Scientist: The site on this target is awkward. It is mostly the face of a few helices, where oily side chains sit among asparagines, serines, a lysine and a glutamate, and a short strand runs along one edge. How does a nanobody satisfy the greasy patches without stranding the polar groups? These are the two chains.
Target, large ribosomal subunit protein uL22 from the Microgenomates group: MQVKAEAKYLPISPRKVRLVADLIRGKSMGESLVLLENIPKKGAYFLKKLIYSASANAVNNLNLKEENLVVNQLLVDEGPRVKRMDKSHGARFNRGIIRKRTSHVKVILEERKNK
Starting nanobody: QVQLQESGGGLVQAGGSLRLSCAASGTLSDGISMGWYRQAPGKEREFVAAIDFFGNTNYADSVKGRFTISRDNAKNTVYLQMNSLKPEDTAVYYCAVTLGYGRRPRLKIYWGQGTQVTVSS

Predicted structure:
């Protein structure tokens, strides 16, 4: 059984998220959370929250056991760039626009059913 | 420590609507999801609806299409809009907040005191 959670429009670039995602993809949920706790990066913060969210759904709503969950997939997609005006505006037009990258991330937890 | 203040319950006729609120206070920095469970007399407490930090929602099959969960992150408040109420929706409704703790996956559920919802035919 698979459990999914998605976070859209995260204020972090896909490259930065993928660096952290690559460290935990395929690991057990417990191992992943331990690793993420020790990484002081924005990507680790968001991935930790997302994994906990999927696990809360699995445990509380679907009655799955925490110890049986594996991070099966972590899908990181580029989201839209968010335009922001630079309030310090100068004579140059392009200096007044700042584009921030965003990310869409989906975690898929899978129940380990090995007997 | 998490404290939960529920409101909005009461008596309503079948087909009617109610909106439940639950305000959470205290240490919520690790808050993952907020939701509602219910317990009818003689039955076990059952899941109703939940919404997580990112806005993902989940509903029990018995309430899909009739109940809508939402949250206000600035106020740490979750709302349950209950439409098209039926007598079988009669129960004590409990607010729940799920937090994640520590290095291992540890989920802790904090419960409110409950609010009675009674749907008369």
């Amino acid at each position: 059984m698979q459990v999914k959670a998605e976070a859209k429009y995260l204020p972090i670039s896909p490259r930065k998220v993928r660096l952290v995602a690559d460290l935990i993809r395929g690991k057990s949920m417990g191992e992943s959370l331990v690793l993420l706790e020790n990484i002081p990066k924005k990507g680790a913060y968001f991935l930790k929250k997302l994994i906990y969210s999927a696990s809360a759904n699995a445990v509380n709503n679907l009655n799955l056991k925490e110890e049986n969950l594996v991070v099966n997939q972590l899908l990181v997609d580029e989201g839209p760039r968010v335009k922001r005006m630079d309030k310090s505006h100068g004579a140059r037009f392009n200096r007044g626009i700042i584009r921030k990258r965003t990310s869409h991330v989906k975690v898929i937890l899978e129940e380990r059913k090995n007997k | 420590q998490v404290q939960l203040q529920e409101s909005g319950g009461g008596l309503v006729q079948a087909g009617g609507s109610l909106r439940l609120s639950c305000a959470a206070s205290g240490t919520l920095s690790d808050g993952i999801s907020m939701g509602w469970y219910r317990q009818a007399p003689g039955k076990e407490r059952e899941f109703v609806a939940a919404i997580d930090f990112f806005g993902n929602t989940n509903y029990a099959d018995s309430v899909k299409g009739r109940f809508t969960i939402s949250r206000d992150n600035a106020k740490n408040t979750v709302y349950l809009q209950m439409n098209s109420l039926k007598p079988e929706d009669t129960a004590v409704y409990y607010c729940a907040v799920t937090l994640g703790y520590g290095r291992r996956p540890r989920l802790k559920i904090y419960w409110g005191q409950g609010t009675q919802v009674t749907v008369s035919s």

Colleague: Numbers simply count along each chain, not by an antibody scheme. And everything here, structures and verdicts alike, is a model's prediction; no experiment stands behind any of it.

In the starting model, the binder's second CDR loop reaches the strand edge. Its Phe54 lies against the target's Ala7, Leu10, Lys49 and Leu50, and its Asn56 side chain hydrogen-bonds to the backbone of Glu6. The third CDR loop covers the helices: Leu107 sits among the target's Tyr52, Ala56, Val59 and Glu66, while Thr98 hydrogen-bonds to Asn60.

Scientist: Start with asparagine 58 to leucine, in the second loop. What does the asparagine do?

Colleague: Very little. It sits near the target's Asn57 with only marginal contact. The variant is level with the incumbent as a predicted binder, so the incumbent stays. Leu58 does make more contact, resting against Asn57 and Asn61, but those neighbors are polar, which may be why extra greasy surface buys nothing.

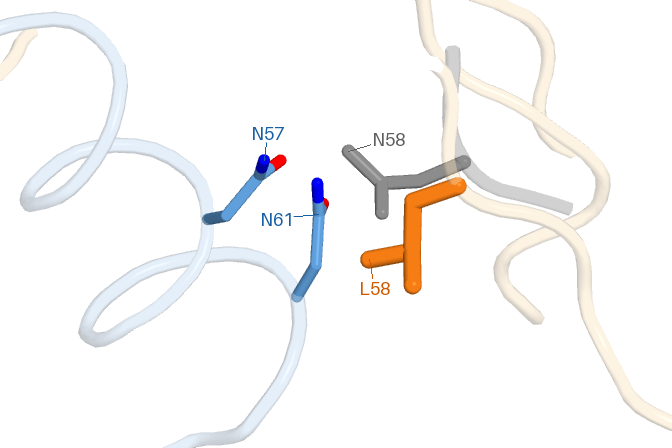
Close-up of asparagine 58 to leucine, with the old side chain in gray, the new one in orange and the target's Asn57 and Asn61 in blue. The close-ups each come from a single predicted structure, whose polar contacts are dashed; only those that persist from model to model count as bonds in the text.

Scientist: Next, three changes at once: asparagine 56 to lysine, glycine 100 to valine and arginine 103 to tryptophan.

Colleague: Asn56 holds the Glu6 backbone. In the third loop, Gly100 lies close to the target's Tyr52 without much contact, and Arg103 pairs backbone to backbone with Val34. With all three replaced, the modelled interaction gets much weaker, and the incumbent stays. The model offers no reliable placement for the new residues, so there are no contacts to interpret, and the loss can't be pinned on any one change.

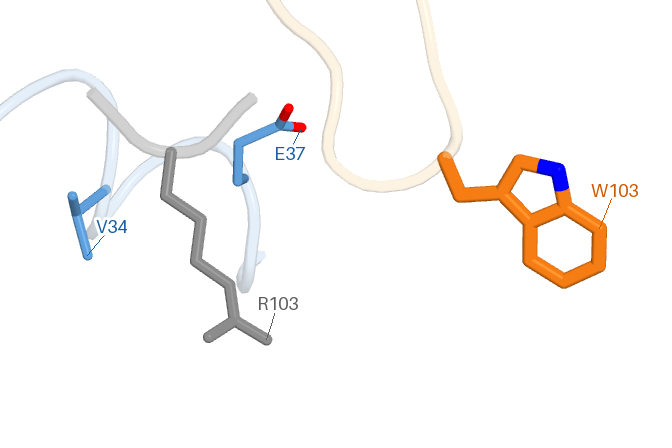
Close-up of arginine 103 to tryptophan, with the variant laid onto the earlier design's pose and the target's Val34 and Glu37 drawn.

Scientist: Then take asparagine 56 to lysine alone, against the same incumbent.

Colleague: The same hydrogen bond to Glu6 is at stake. This is a poorer predicted binder, though the drop is smaller than for the trio, and the incumbent stays. Again the new side chain has no dependable position. Lysine is longer and charged, and probably can't stand in for the compact amide, even with an acidic residue nearby.

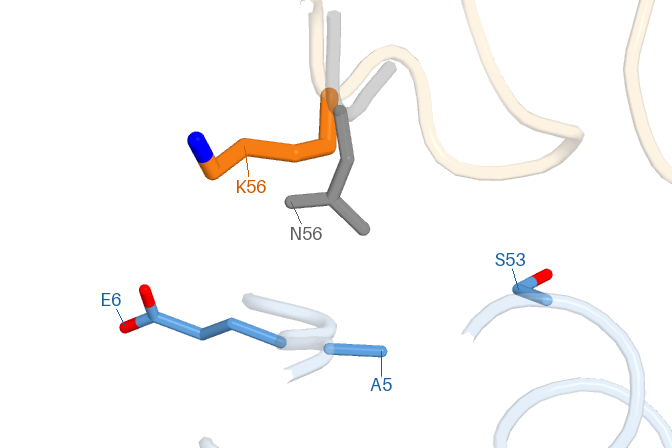
Close-up of asparagine 56 to lysine, with the target's Ala5, Glu6 and Ser53.

Scientist: Arginine 104 to serine, in the third loop?

Colleague: Arg104 only grazes the target's Tyr52. The variant ties with the incumbent, which is kept. Ser104 now hydrogen-bonds to Tyr52 through its backbone, while neighboring Pro105 loses its contact with Gly30. One gain and one loss may roughly cancel.

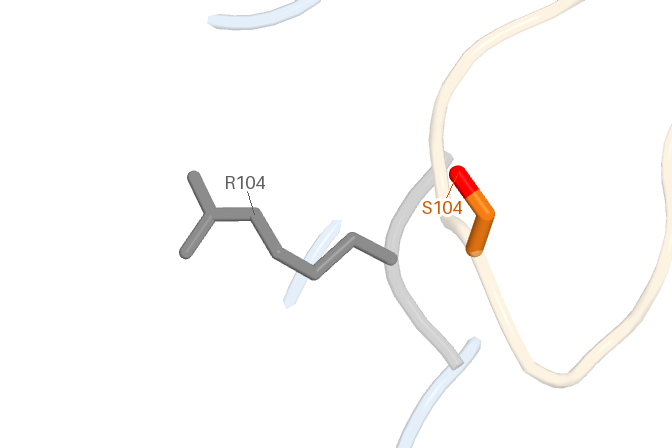
Close-up of arginine 104 to serine, with the old binder laid onto the new pose; no target residue is near enough to be drawn.

Scientist: Another triple: serine 33 to isoleucine, phenylalanine 54 to methionine and arginine 106 to asparagine.

Colleague: Ser33, in the first loop, is near the target's Ala56 but hardly in contact. Phe54 is the ring over Ala7, Leu10, Lys49 and Leu50. Arg106 skirts Tyr52 and Glu66. Together the changes give a far poorer predicted binder, and the incumbent stays. None of the new side chains is placed with confidence. Losing the aromatic ring is a natural suspect, but this variant can't separate it from the other two changes.

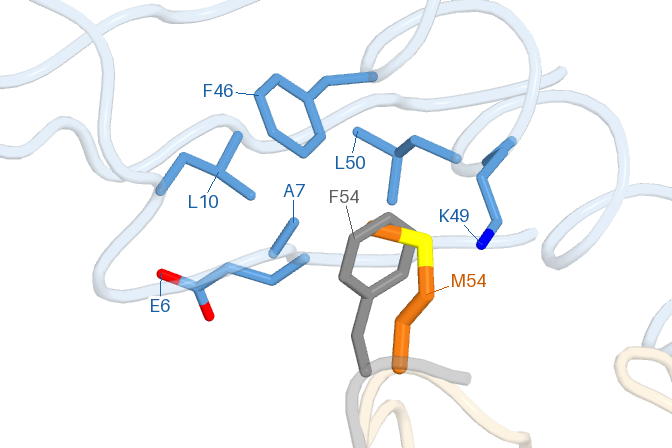
Close-up of phenylalanine 54 to methionine, with the target's Glu6, Ala7, Leu10, Phe46, Lys49 and Leu50.

Scientist: And isoleucine 32 to valine, aspartate 52 to serine and leucine 107 to tyrosine together?

Colleague: All three old residues are in contact. Ile32 rests on the target's Tyr52 and Ser53, Asp52 hydrogen-bonds to Ser53, and Leu107 fills the space among Tyr52, Ala56, Val59 and Glu66. The modelled interaction weakens sharply, so nothing is carried forward. The new contacts are too uncertain to read, and the blame can't be divided.

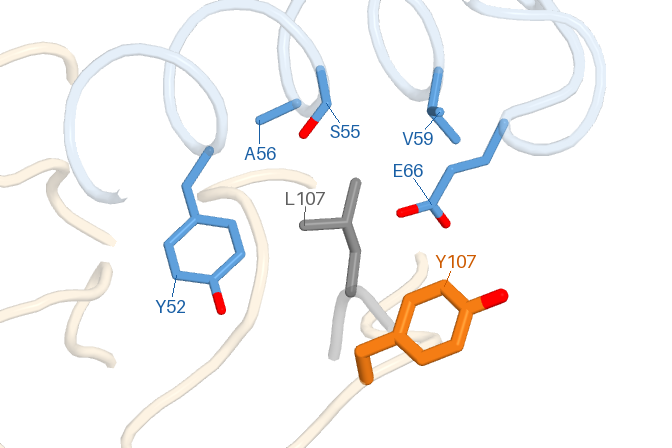
Close-up of leucine 107 to tyrosine, with the target's Tyr52, Ser55, Ala56, Val59 and Glu66.

Scientist: Back to the second loop, with phenylalanine 54 to tyrosine as a single change.

Colleague: The phenylalanine has its greasy neighbors but no hydrogen bond. Tyrosine is a better predicted binder, and it becomes the incumbent. Tyr54 keeps every one of the old contacts, and its side chain adds a hydrogen bond to the backbone of the target's Phe46. The likely reason is that the ring stays while its hydroxyl finds a polar partner.

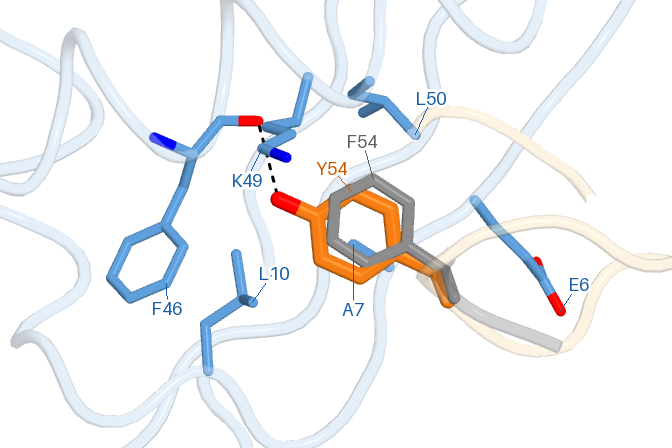
Close-up of phenylalanine 54 to tyrosine, with the target's Glu6, Ala7, Leu10, Phe46, Lys49 and Leu50.

Scientist: On that design, glycine 31 to leucine, in the first loop?

Colleague: Gly31 has no side chain, and only its backbone hydrogen-bonds to the target's Lys49. With leucine the modelled interaction gets stronger, and the change is kept. The contacts don't explain why: the backbone bond to Lys49 is unchanged, no new contact appears for the leucine, and Asp52 even loses its hydrogen bond to Ser53.

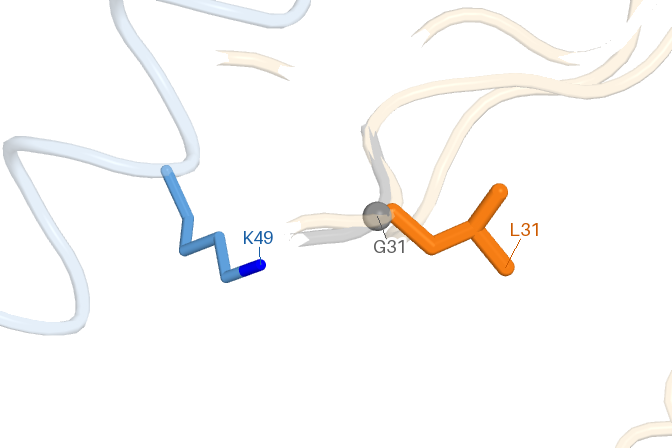
Close-up of glycine 31 to leucine, with the target's Lys49.

Scientist: So Asp52 now merely rests against Ser53. What about aspartate 52 to asparagine?

Colleague: Much weaker, according to the model, and the incumbent stays. Yet Asn52 rests against Ser53 just as the aspartate did. The change removes a negative charge at nearly constant size, so charge may matter here, but nothing in the listed contacts shows how.

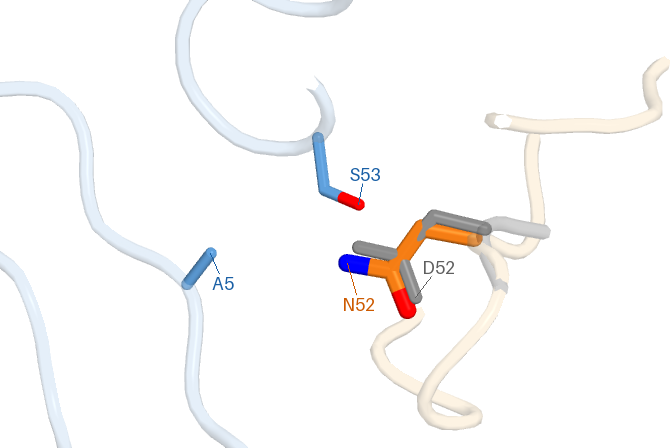
Close-up of aspartate 52 to asparagine, with the target's Ala5 and Ser53.

Scientist: Glycine 100 to phenylalanine? Earlier, that glycine changed only in company.

Colleague: It still sits beside Tyr52 with minimal contact. On its own, this change makes a far poorer predicted binder, and it is dropped. The model can't place the phenylalanine securely. A large ring probably doesn't fit where the glycine lies so close to the target.

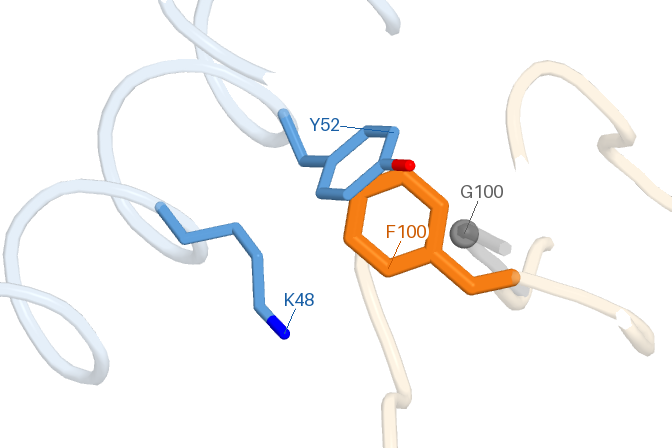
Close-up of glycine 100 to phenylalanine, with the variant laid onto the earlier design's pose and the target's Lys48 and Tyr52 drawn.

Scientist: Tyrosine 54 to glutamate, then. It stays polar, and Lys49 is close by.

Colleague: Tyr54 would give up its contacts with Ala7, Leu10, Lys49 and Leu50, plus the bond to the Phe46 backbone. The predicted loss is large, and the incumbent holds. No trustworthy contact emerges for Glu54. A charged side chain is a poor substitute for a ring among alanine and leucines, and the nearby lysine evidently doesn't make up for it.

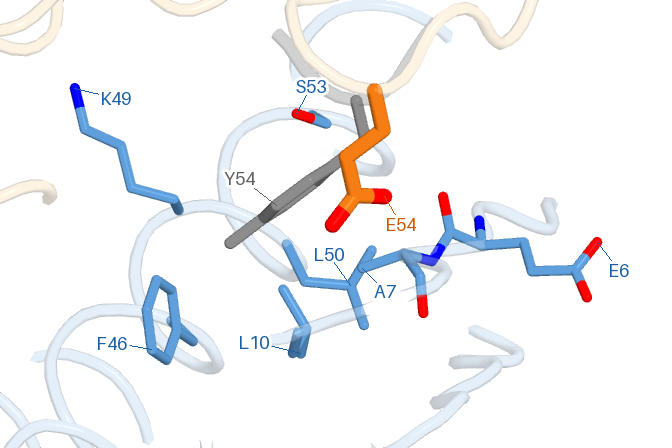
Close-up of tyrosine 54 to glutamate, with the variant laid onto the earlier design's pose and the target's Glu6, Ala7, Leu10, Phe46, Lys49, Leu50 and Ser53 drawn.

Scientist: Tyrosine 101 to phenylalanine, in the third loop?

Colleague: Tyr101 reaches the target's Tyr52 through its backbone. The prediction hardly moves, and the incumbent stays. Phe101 makes the same backbone hydrogen bond, so the lost hydroxyl was probably doing little.

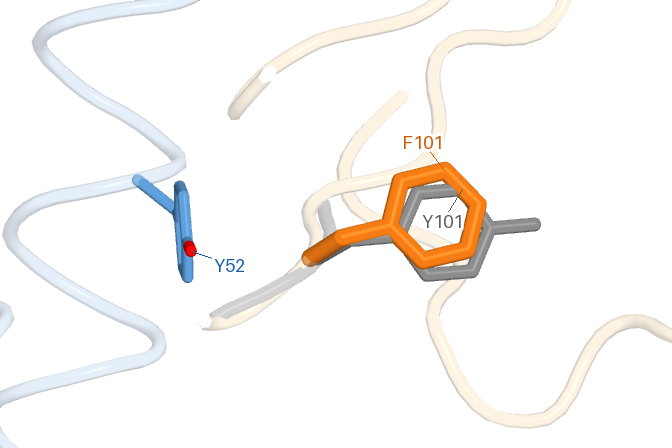
Close-up of tyrosine 101 to phenylalanine, with the target's Tyr52.

Scientist: Tyrosine 54 to glycine, which strips that side chain away altogether?

Colleague: The same ring contacts and the same Phe46 bond are at risk. The modelled interaction becomes far weaker, and the tyrosine stays. The model is unsure where the altered loop sits. Glycine brings no charge, so the simplest reading is that the missing ring itself is costly.

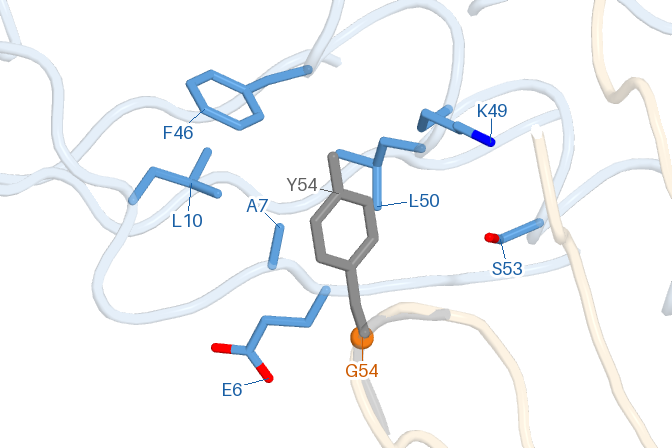
Close-up of tyrosine 54 to glycine, with the variant laid onto the earlier design's pose and the target's Glu6, Ala7, Leu10, Phe46, Lys49, Leu50 and Ser53 drawn.

Scientist: Asparagine 56 to glutamate. Lysine has been tried there; this is the opposite charge.

Colleague: Asn56 both touches Glu6 and hydrogen-bonds to its backbone. Glutamate is a much poorer predicted binder, and the incumbent stays. Glu56 still touches Glu6, but the hydrogen bond is gone and two negative charges now sit close together. Asp52 regains its bond to Ser53, which doesn't rescue the design. Repulsion probably contributes, but since lysine also loses, the neutral amide seems to be what matters.

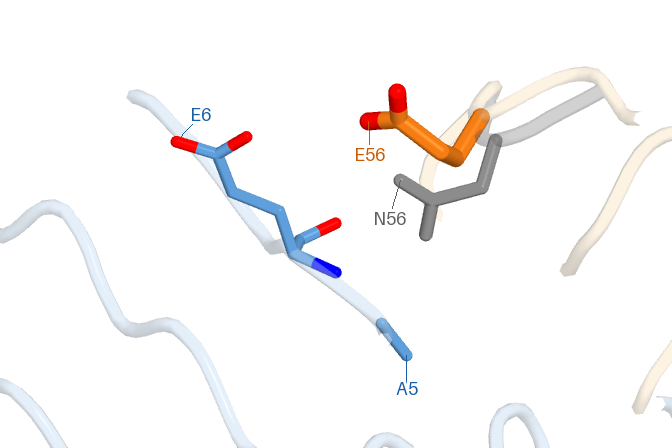
Close-up of asparagine 56 to glutamate, with the target's Ala5 and Glu6.

Scientist: Isoleucine 109 to asparagine, at the far end of the third loop?

Colleague: Ile109 rests its greasy side chain on the target's Asn60. With asparagine the design is a better predicted binder, and it becomes the incumbent. Asn109 hydrogen-bonds to Asn60, although Leu31 loses its backbone bond to Lys49. A polar side chain is likely the better match for a polar neighbor.

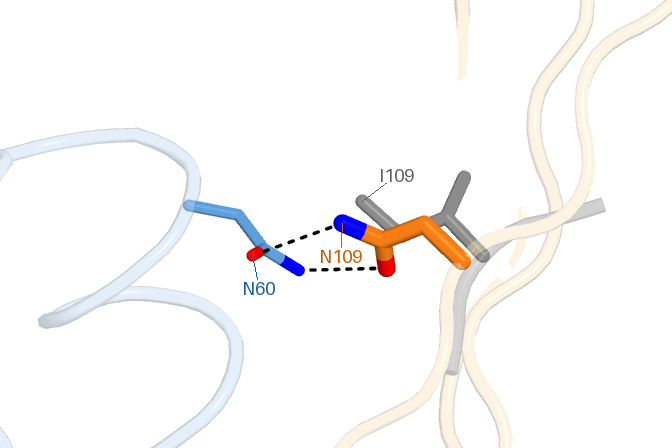
Close-up of isoleucine 109 to asparagine, with the target's Asn60.

Scientist: Now threonine 57 to isoleucine, leucine 99 to phenylalanine and tyrosine 101 to glutamate, all together.

Colleague: Thr57 and Leu99 have no lasting contact with the target, and Tyr101 has its backbone bond to Tyr52. The modelled interaction gets stronger, and all three changes are carried forward. Ile57 and Phe99 still touch nothing consistently, and Glu101 keeps the backbone bond. The differences lie elsewhere. Binder Phe47 now contacts Asn60, and Arg106 reaches Met29 and makes a backbone hydrogen bond to Glu66. Against that, Ile32 leaves Ser53, Tyr37 loses its bond to Asn61, and Gly102 loses its bond to Tyr52. The new Arg106 contacts may help, but no single change can take the credit.

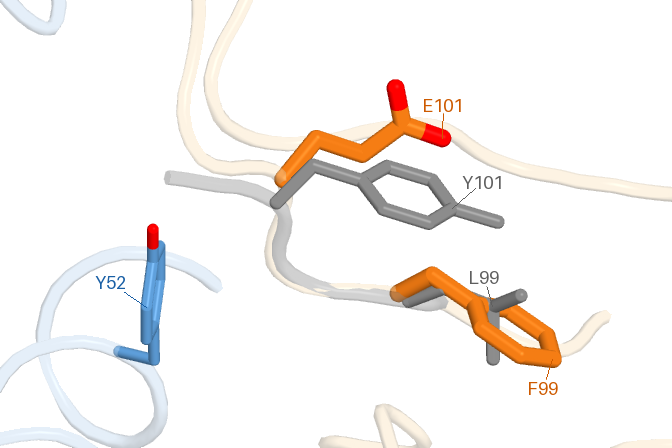
Close-up of tyrosine 101 to glutamate and leucine 99 to phenylalanine, with the target's Tyr52.

Scientist: Aspartate 52 to asparagine again, on this new background?

Colleague: The aspartate still rests on Ser53. This time the variant is on a par with the incumbent, which stays. Asn52 keeps that contact, Ile32 returns to Ser53, and Asn56 lets go of Ala5. The earlier large penalty therefore depends on the surrounding design, and the contacts don't say why.

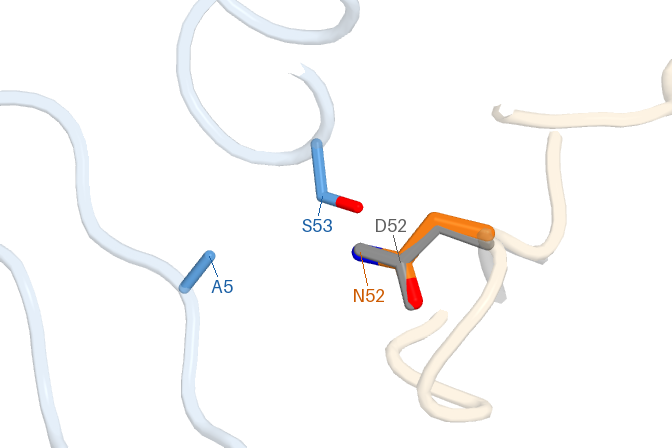
Close-up of aspartate 52 to asparagine on the newer design, with the target's Ala5 and Ser53.

Scientist: And serine 29 to aspartate, in the first loop?

Colleague: Ser29 hydrogen-bonds to Lys49 through its backbone. The prediction is essentially unchanged, so the serine stays. Asp29 makes the same backbone bond, and its new charge gains no listed contact, which fits the flat result.

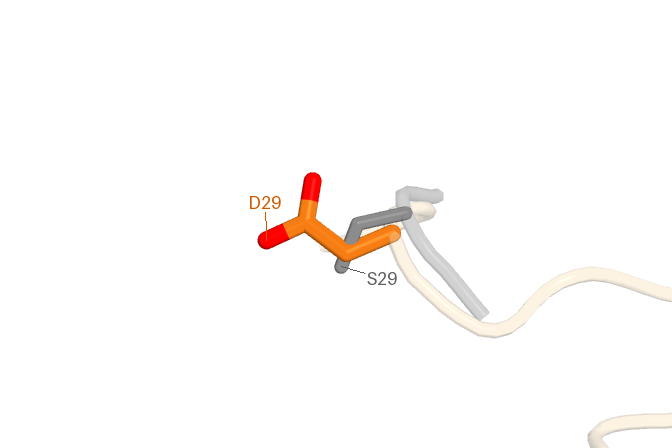
Close-up of serine 29 to aspartate; no target residue is near enough to be drawn.

Scientist: Which design stands at the end?

Colleague: The one carrying leucine 31, tyrosine 54, isoleucine 57, phenylalanine 99, glutamate 101 and asparagine 109. It is a far better predicted binder than the starting nanobody, and its modelled interface is confident.
Final nanobody: QVQLQESGGGLVQAGGSLRLSCAASGTLSDLISMGWYRQAPGKEREFVAAIDFYGNINYADSVKGRFTISRDNAKNTVYLQMNSLKPEDTAVYYCAVTFGEGRRPRLKNYWGQGTQVTVSS

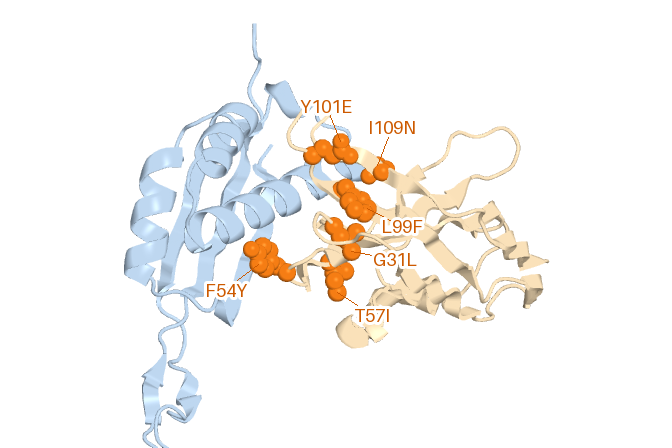
The whole final complex, with the target in pale blue, the binder in pale orange and the side chains that differ from the start as orange spheres.

Scientist: So what does this target want from a binder?

Colleague: The predictions favor an aromatic side chain at position 54, against Ala7, Leu10, Lys49 and Leu50, and tyrosine above phenylalanine because it can also bond to the Phe46 backbone. Avoid glutamate or glycine there. Methionine is doubtful, having been tried only alongside other changes.

At 56, keep the neutral asparagine that holds the Glu6 backbone; either charge costs. At 109, asparagine suits Asn60 better than isoleucine does. At 100, keep glycine: phenylalanine is strongly disfavored, and valine failed only in company.

Leucine at 31 helps for reasons the contacts don't reveal. Aspartate at 52 is the safer choice, since asparagine costs a lot in one background and nothing in another. Leu107 covers the greasy patch around Tyr52, Ala56 and Val59, and Arg106 forms a salt bridge with Glu66 in the final model. Both look worth keeping, though neither was tested alone.

Positions 29, 58, 101 and 104 are more forgiving of the single changes tried. At 29 and 101 the backbone makes the contact, so the side chain seems to matter less. In short, the predictions favor a ring for the greasy pocket, neutral amides for the polar spots beside it, and no bulk where the third loop runs tight against Tyr52.